# Designing a minibinder for a DUF2383 domain-containing protein

The target is a DUF2383 domain-containing protein from Eubacteriales.

Target sequence: MHKQDTCQLLQECSSGIKMAVDAIREVLPNVKNEELKNKLTACEKEHKKLGEETHSLLIENNARDEEPGMMAKGMSWIKTNLTMSVNPGDDTIANLISTGCDMGVRTLQKYLNECQNASAQAKALAKKVIKLEEDLSVDMRAYL

Starting binder sequence: SELTEEEREVLAGIGERMYEEGVEEARKKGLPEIEPEARERLDKVYNAKTLNEAIRALFELFWFLNMALK

Computed backbone of the complex, before any changes:
Amino acid sequence: MHKQDTCQLLQECSSGIKMAVDAIREVLPNVKNEELKNKLTACEKEHKKLGEETHSLLIENNARDEEPGMMAKGMSWIKTNLTMSVNPGDDTIANLISTGCDMGVRTLQKYLNECQNASAQAKALAKKVIKLEEDLSVDMRAYL
Amino acid sequence: SELTEEEREVLAGIGERMYEEGVEEARKKGLPEIEPEARERLDKVYNAKTLNEAIRALFELFWFLNMALK
């Protein structure tokens, strides 16, 4: 078992999940369409569930579950300015979420390819996250 | 919808803060290659023509910095 690949892949899953949860939580108060609100709420819960699984696997591998240094600052700046100066409609929210999903999939797939020797558990988790992000990106198309 | 001057100023301001903090962190970590990539993405925020374009560009900058600077 290549612990370095396993830990790296899990850490990338955790980062991607945390970014997705934060992005959904930030935009959710601005969502007007009830169907879109329900989809985003359900997906936030699914991301949090995968986040719990990722955290457990990181602990099992004696790895730290660290946040990216820019995440908290970026979310604070977006939160502060999103409702005061930019009042996004549902189409803008869908565009934002789908953009994040597409980038998340690209990033995590790159690490999945690079971490060839990661454990089967970590690879399966990464594939679950990728699938969740892909499905969310597709679901957002109806609201563009 | 067309990007208003107020919206542009707000979004570009966020982008500048992200850029400045990201470049500073990149220098501390010895990753000078991040600066031109971050600048390119910041420029897309400034050059956006619609609100959706500006928001997308801003999130691309945010995502790039977070993934590059873990």

All structures and binding effects described here are predictions, and none has been measured.

## The binder's third helix

What happens when the binder's methionine 67 is changed to histidine?

Met67, near the end of the third helix, rests against the target's Met19. The edited design ranks about the same, so the starting design remains the parent sequence. His67 forms a hydrogen bond with target Glu12 and touches Thr107, while binder Asn66 loses contact with Met19. The new polar contact may roughly repay the lost packing.

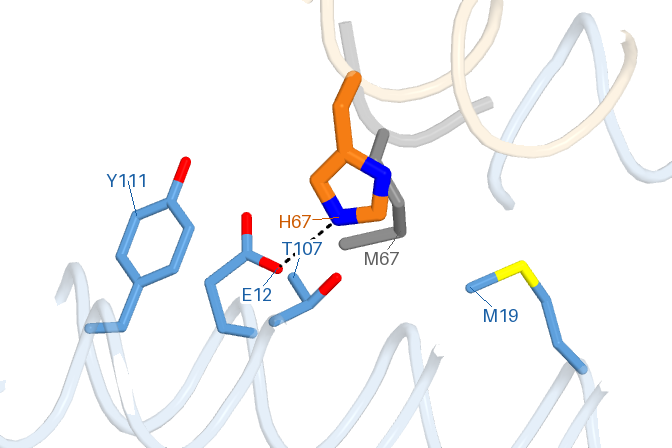
Methionine 67 to histidine, with the old side chain in gray, the new one in orange, and target Glu12, Met19, Thr107 and Tyr111 in blue. Only one of the repeated predictions is pictured each time, with dashes for its possible hydrogen bonds; a bond that most other predictions lack is treated as absent in the text.

How does the complex respond to changing isoleucine 55 to tryptophan?

Binder Ile55 lies against target Leu96. Predicted binding is essentially unchanged, and the edit is not kept. The large ring reaches target Ile78, Leu82, Val86 and Thr92 as well as Leu96, though binder Val10 parts from target Ser85. Touching more residues does not by itself improve a design.

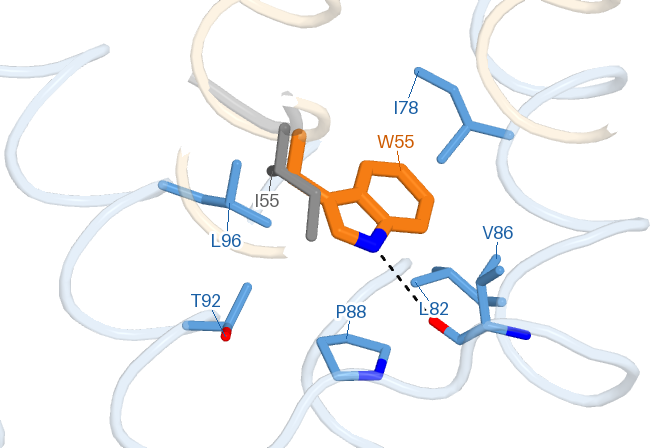
Isoleucine 55 to tryptophan, among target Ile78, Leu82, Val86, Thr92 and Leu96.

## The start of the first helix

What does changing glutamate 6 to arginine do?

Binder Glu6 has no lasting contact with the target. This design is predicted to bind far better and becomes the parent sequence. Arg6 only grazes target Ser85, too little to explain the gain. Elsewhere, binder Leu11, Ile14 and Phe59 pick up target Leu82, Ile78 and Met71 respectively, while a few contacts disappear, including binder Asn52's hydrogen bond to target Thr92. The benefit may come from a shift in how the whole binder sits.

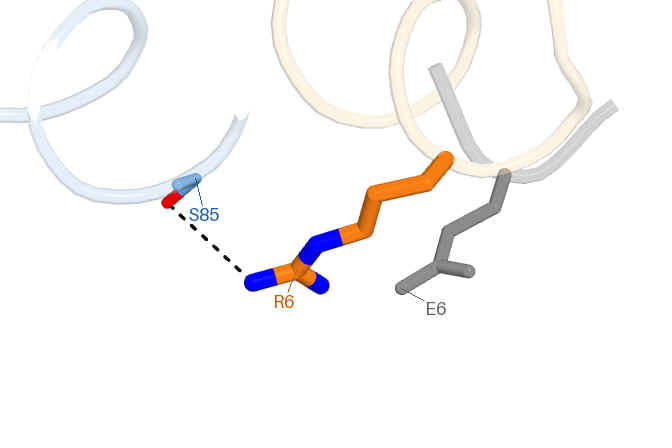
Glutamate 6 to arginine, beside target Ser85.

## The charged edge of the third helix and the tail

What follows from changing methionine 67 to glutamate?

In the new parent sequence, Met67 lies against target Lys110 and Tyr111. The edit is predicted to destabilize the complex and is dropped. Glu67 makes a salt bridge with Lys110 and a hydrogen bond with Tyr111, but the binder loses packing on target Leu82 and Met70. Those losses, plus the cost of drawing a charge away from water, may outweigh the new bonds.

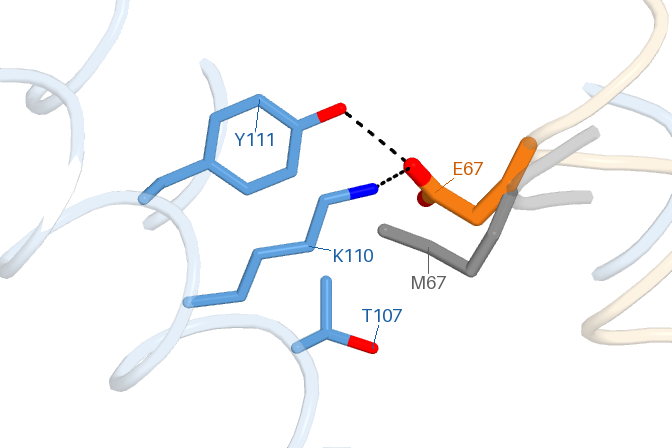
Methionine 67 to glutamate, near target Thr107, Lys110 and Tyr111.

How does the design fare with glutamate 60 changed to glutamine?

Binder Glu60 rests on target Met103 and forms a salt bridge with Arg106. The design ranks far worse, so glutamate stays. Gln60 has no bridge and only brushes Met103. Since the two side chains are nearly the same size, the missing charge is the likely cause.

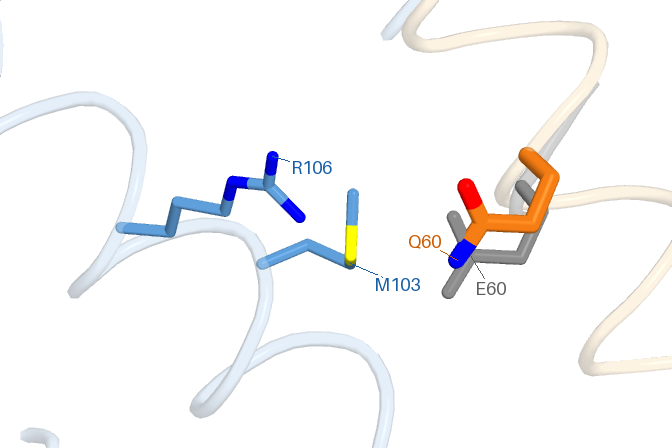
Glutamate 60 to glutamine, with target Met103 and Arg106.

What if lysine 70 is changed to arginine?

Lys70, the binder's terminal residue, pairs with target Glu12 and leans on Tyr111. The ranking hardly moves, and the parent sequence stands. Arg70 bridges to target Glu114 instead, close to the like charge of Lys110. One acidic partner apparently substitutes for the other.

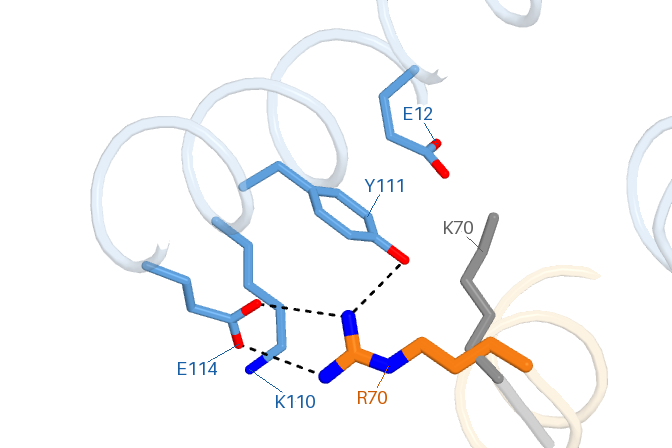
Lysine 70 to arginine, among target Glu12, Lys110, Tyr111 and Glu114.

What is the effect of changing glutamate 60 to aspartate?

This step returns to the binder residue that contacts target Met103 and Arg106. The variant is predicted to bind worse and is set aside. Asp60 keeps the charge but is one carbon shorter, missing Arg106 and scarcely reaching Met103. Together with the glutamine result, this suggests that the position needs both charge and length.

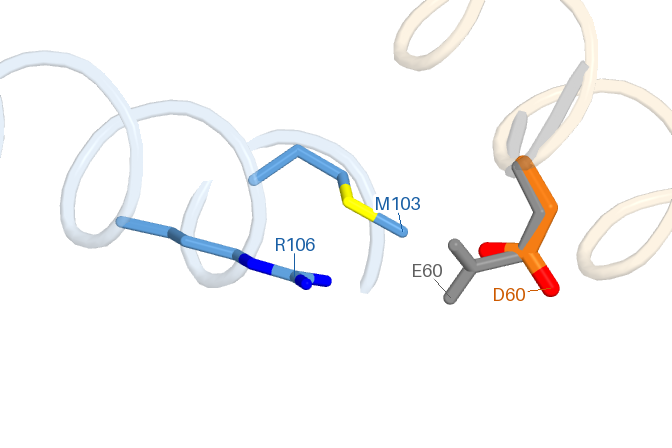
Glutamate 60 to aspartate, with target Met103 and Arg106.

What comes of changing arginine 56 to valine?

Binder Arg56 forms a salt bridge with target Asp102. The edit ranks worse and is not carried forward. Val56 touches target Asn95 and Thr99, and binder Trp63 gains some packing, but both the Asp102 bridge and binder Glu60's bridge to target Arg106 vanish. The two neighboring charge pairs probably support each other.

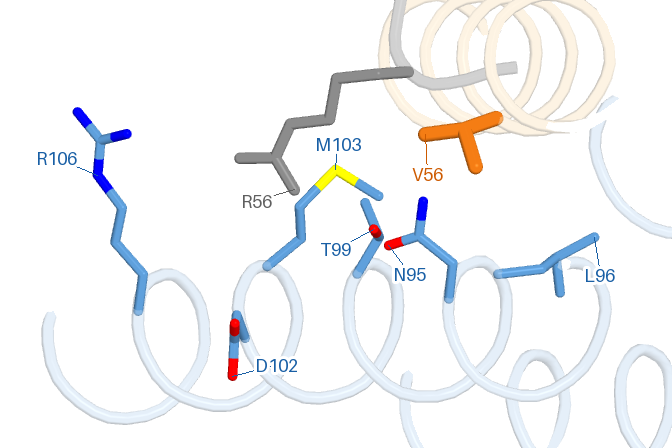
Arginine 56 to valine, near target Asn95, Thr99, Asp102 and Arg106.

## The first helix and the tip of the third

What happens when one step changes valine 10 to isoleucine and alanine 12 to isoleucine?

Binder Val10 touches target Asn81 and Leu82, whereas Ala12 has no regular partner on the target. Together the edits are predicted to stabilize the complex, and both enter the parent sequence. Ile10 keeps the same partners, and Ile12 still has none. Binder Ile55 gains target Thr99, while it and Leu11 lose target Leu82. A fuller fit at position 10 is plausible, but neither edit can be credited alone.

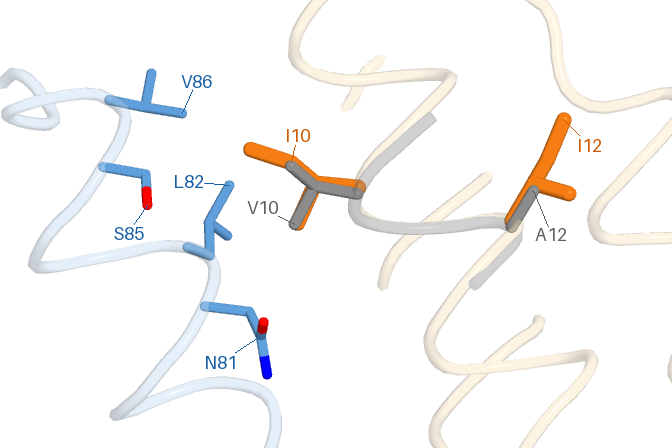
Valine 10 to isoleucine and alanine 12 to isoleucine, with target Asn81, Leu82, Ser85 and Val86.

How does changing methionine 67 to threonine affect the design?

Binder Met67 still lies along target Lys110 and Tyr111. This variant is predicted to bind far worse, and methionine is retained. Thr67 makes no sustained contact with the target. Its short, branched side chain probably lacks the reach of the other residues tried here, and it is also less suited to a helix.

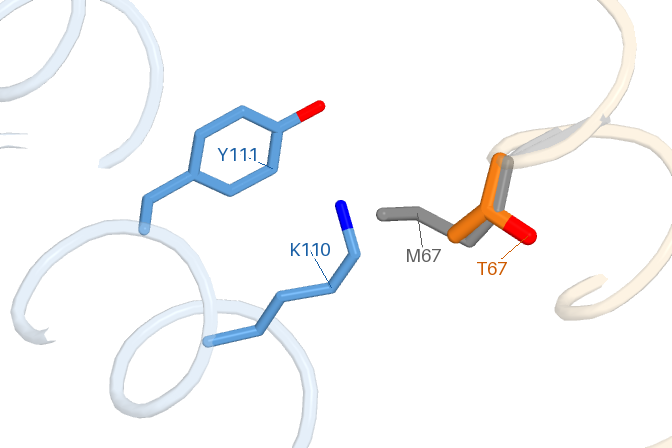
Methionine 67 to threonine, beside target Lys110 and Tyr111.

What about changing asparagine 66 to aspartate?

Binder Asn66 hydrogen-bonds to the backbone of target Met70 and Met71 and rests against Met71. The design ranks better and becomes the parent sequence. Asp66 keeps those bonds and adds packing against Met70. Binder Arg6 also reaches target Val86, while Met67 leaves target Tyr111. The two target methionines begin a helix, where exposed backbone NH groups welcome a negative charge, which likely favors aspartate.

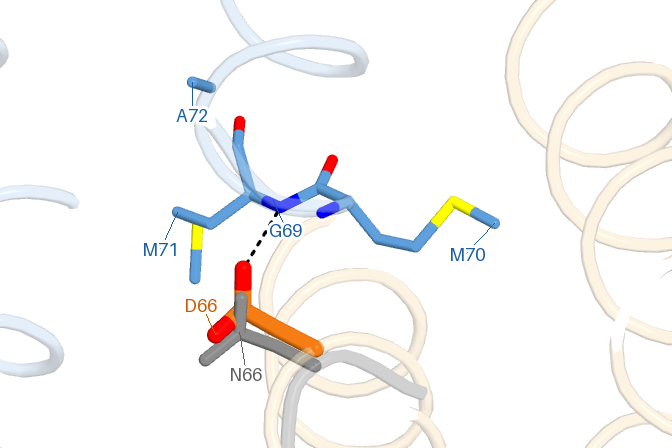
Asparagine 66 to aspartate, next to target Gly69, Met70, Met71 and Ala72.

What results from changing glutamate 21 to arginine?

Binder Glu21 pairs with target Lys73 and touches Trp77. Predicted stability is about the same, so the parent sequence is unchanged. Arg21 gives up the salt bridge but lies against target Trp77 and Met70. Either that bridge contributes little or the added packing compensates for it.

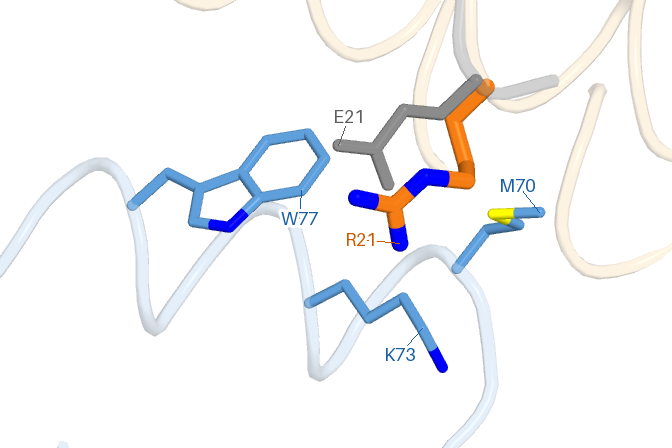
Glutamate 21 to arginine, with target Met70, Lys73 and Trp77.

What if arginine 6 is changed back to glutamate?

Binder Arg6 now touches target Val86. The reversal ranks about level with the parent sequence, which keeps arginine. Glu6 touches Val86 too, so the large earlier gain seems not to reflect a lasting need for positive charge here. The intervening edits may hold the binder in place with either residue.

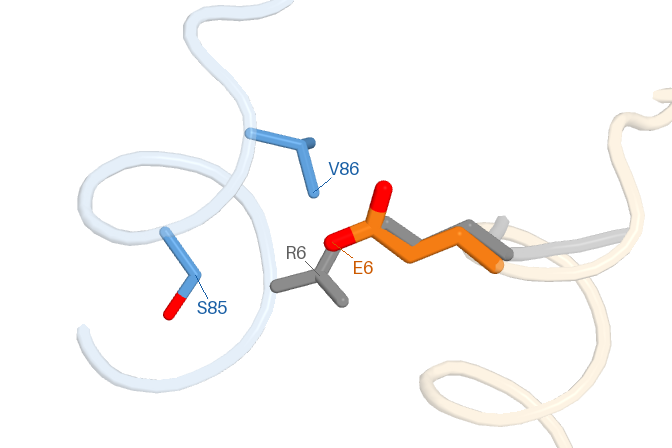
Arginine 6 to glutamate, near target Ser85 and Val86.

How does the complex respond to changing isoleucine 14 to valine?

Binder Ile14 sits among target Trp77, Ile78 and Asn81. The edit is predicted to destabilize the complex greatly and is discarded. Val14 touches the same residues, but binder Phe59 loses target Met71. Removing a single carbon may loosen a closely fitted hydrophobic core, even though the neighbors stay the same.

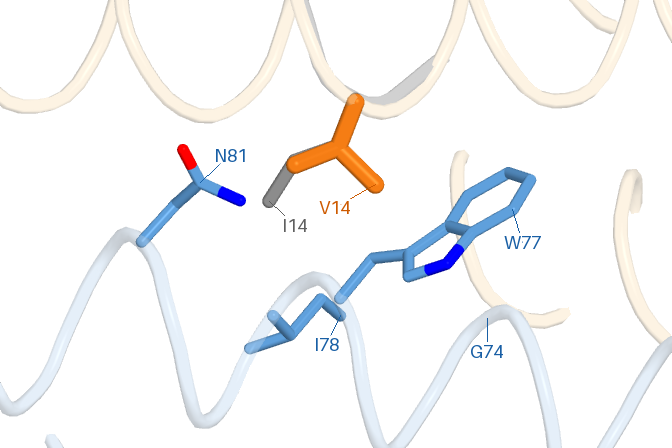
Isoleucine 14 to valine, among target Gly74, Trp77, Ile78 and Asn81.

## Toward the two ends of the binder

What does changing lysine 70 to tyrosine do?

Binder Lys70 bridges to target Glu12 and touches Tyr111. With tyrosine the design ranks far worse, so lysine remains. Tyr70 finds no stable partner, and binder Asp66 loses its hydrogen bond to the backbone of target Met71. Since arginine is tolerated, a positive charge here probably helps tether the binder's end.

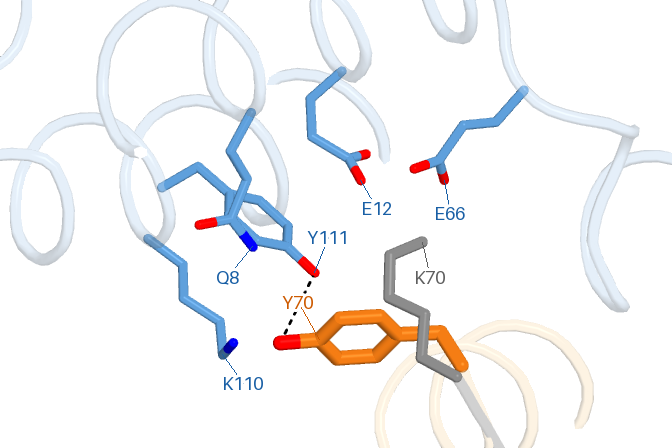
Lysine 70 to tyrosine, with target Glu12, Lys110 and Tyr111.

What follows from changing isoleucine 10 to valine and aspartate 66 to asparagine together?

Binder Ile10 contacts target Asn81 and Leu82, and Asp66 holds target Met70 and Met71. This double reversal is predicted to bind worse and is not kept. Both restored residues keep those partners, while binder Arg6 loses target Val86 and Met67 regains target Tyr111. The result fits a benefit from charge at position 66, although this step cannot separate that from size at position 10.

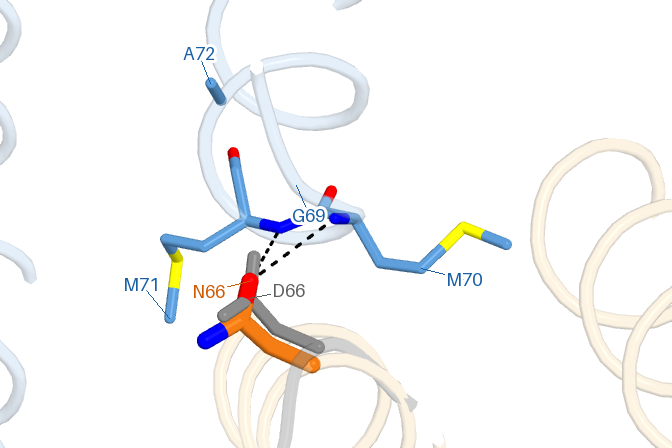
Aspartate 66 to asparagine, beside target Gly69, Met70, Met71 and Ala72.

What is the effect of changing aspartate 66 to methionine?

Binder Asp66 accepts hydrogen bonds from the backbone of target Met70 and Met71. The design ranks far worse, and aspartate stays. Met66 nestles against target Met19 and Met71 but loses those bonds, and several first-helix contacts go too. Hydrophobic packing apparently cannot replace a polar cap on the target's helix.

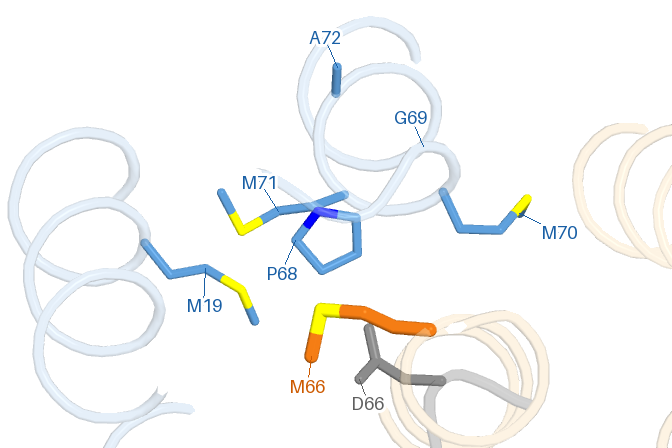
Aspartate 66 to methionine, near target Met19, Pro68, Met70 and Met71.

How does the design fare with leucine 3 changed to asparagine?

Leu3, in the binder's opening loop, has no persistent contact with the target. The variant is predicted to bind better, and the edit is kept. Asn3 only skims target Val86, and binder Leu51 loses target Thr92, so the contacts do not explain the gain. A polar residue may simply suit this loop.

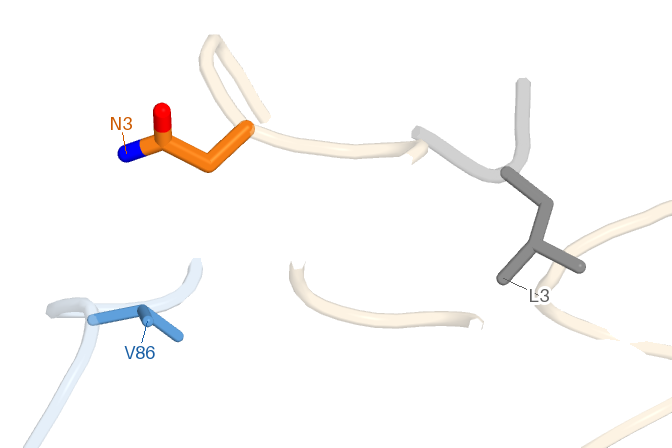
Leucine 3 to asparagine near target Val86, with the old binder laid onto the new pose.

## The interface as a whole

The best design carries glutamate 6 to arginine, valine 10 to isoleucine, alanine 12 to isoleucine, asparagine 66 to aspartate and leucine 3 to asparagine. It ranks far better than the start, and its interface is predicted with confidence.

Final binder sequence: SENTEREREILIGIGERMYEEGVEEARKKGLPEIEPEARERLDKVYNAKTLNEAIRALFELFWFLDMALK

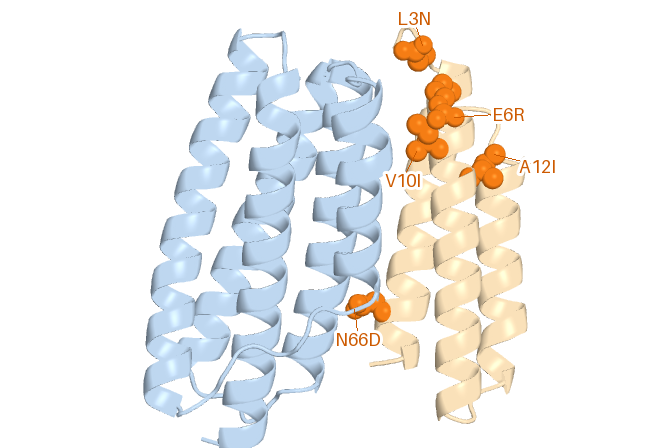
The final complex, with the target in pale blue, the binder in pale orange and the side chains that differ from the start as orange spheres.

What does this target want from a binder?

The predictions favor a closely fitted hydrophobic center. Binder Ile10 and Ile14 meet the target helix bearing Trp77, Ile78 and Leu82, with isoleucine strongly preferred to valine at 14. Binder Phe59, Phe62 and Trp63, none of them edited, cover the surface around target Met71, Ile78 and Met103.

Around that center, they favor Arg56 opposite target Asp102, a full-length glutamate at 60 opposite target Arg106, and aspartate at 66 against the backbone of target Met70 and Met71. Binder position 67 suits a fairly long side chain without a negative charge, and position 70 a positive one. Positions 21 and 55 tolerate the substitutions tried, and position 6 accepts either charge once the later edits are present.

The predictions argue against shortening the side chains at binder positions 14, 60 or 67, removing the charges at 56, 60 or 70, and trading the backbone hydrogen bonds at 66 for hydrophobic contact.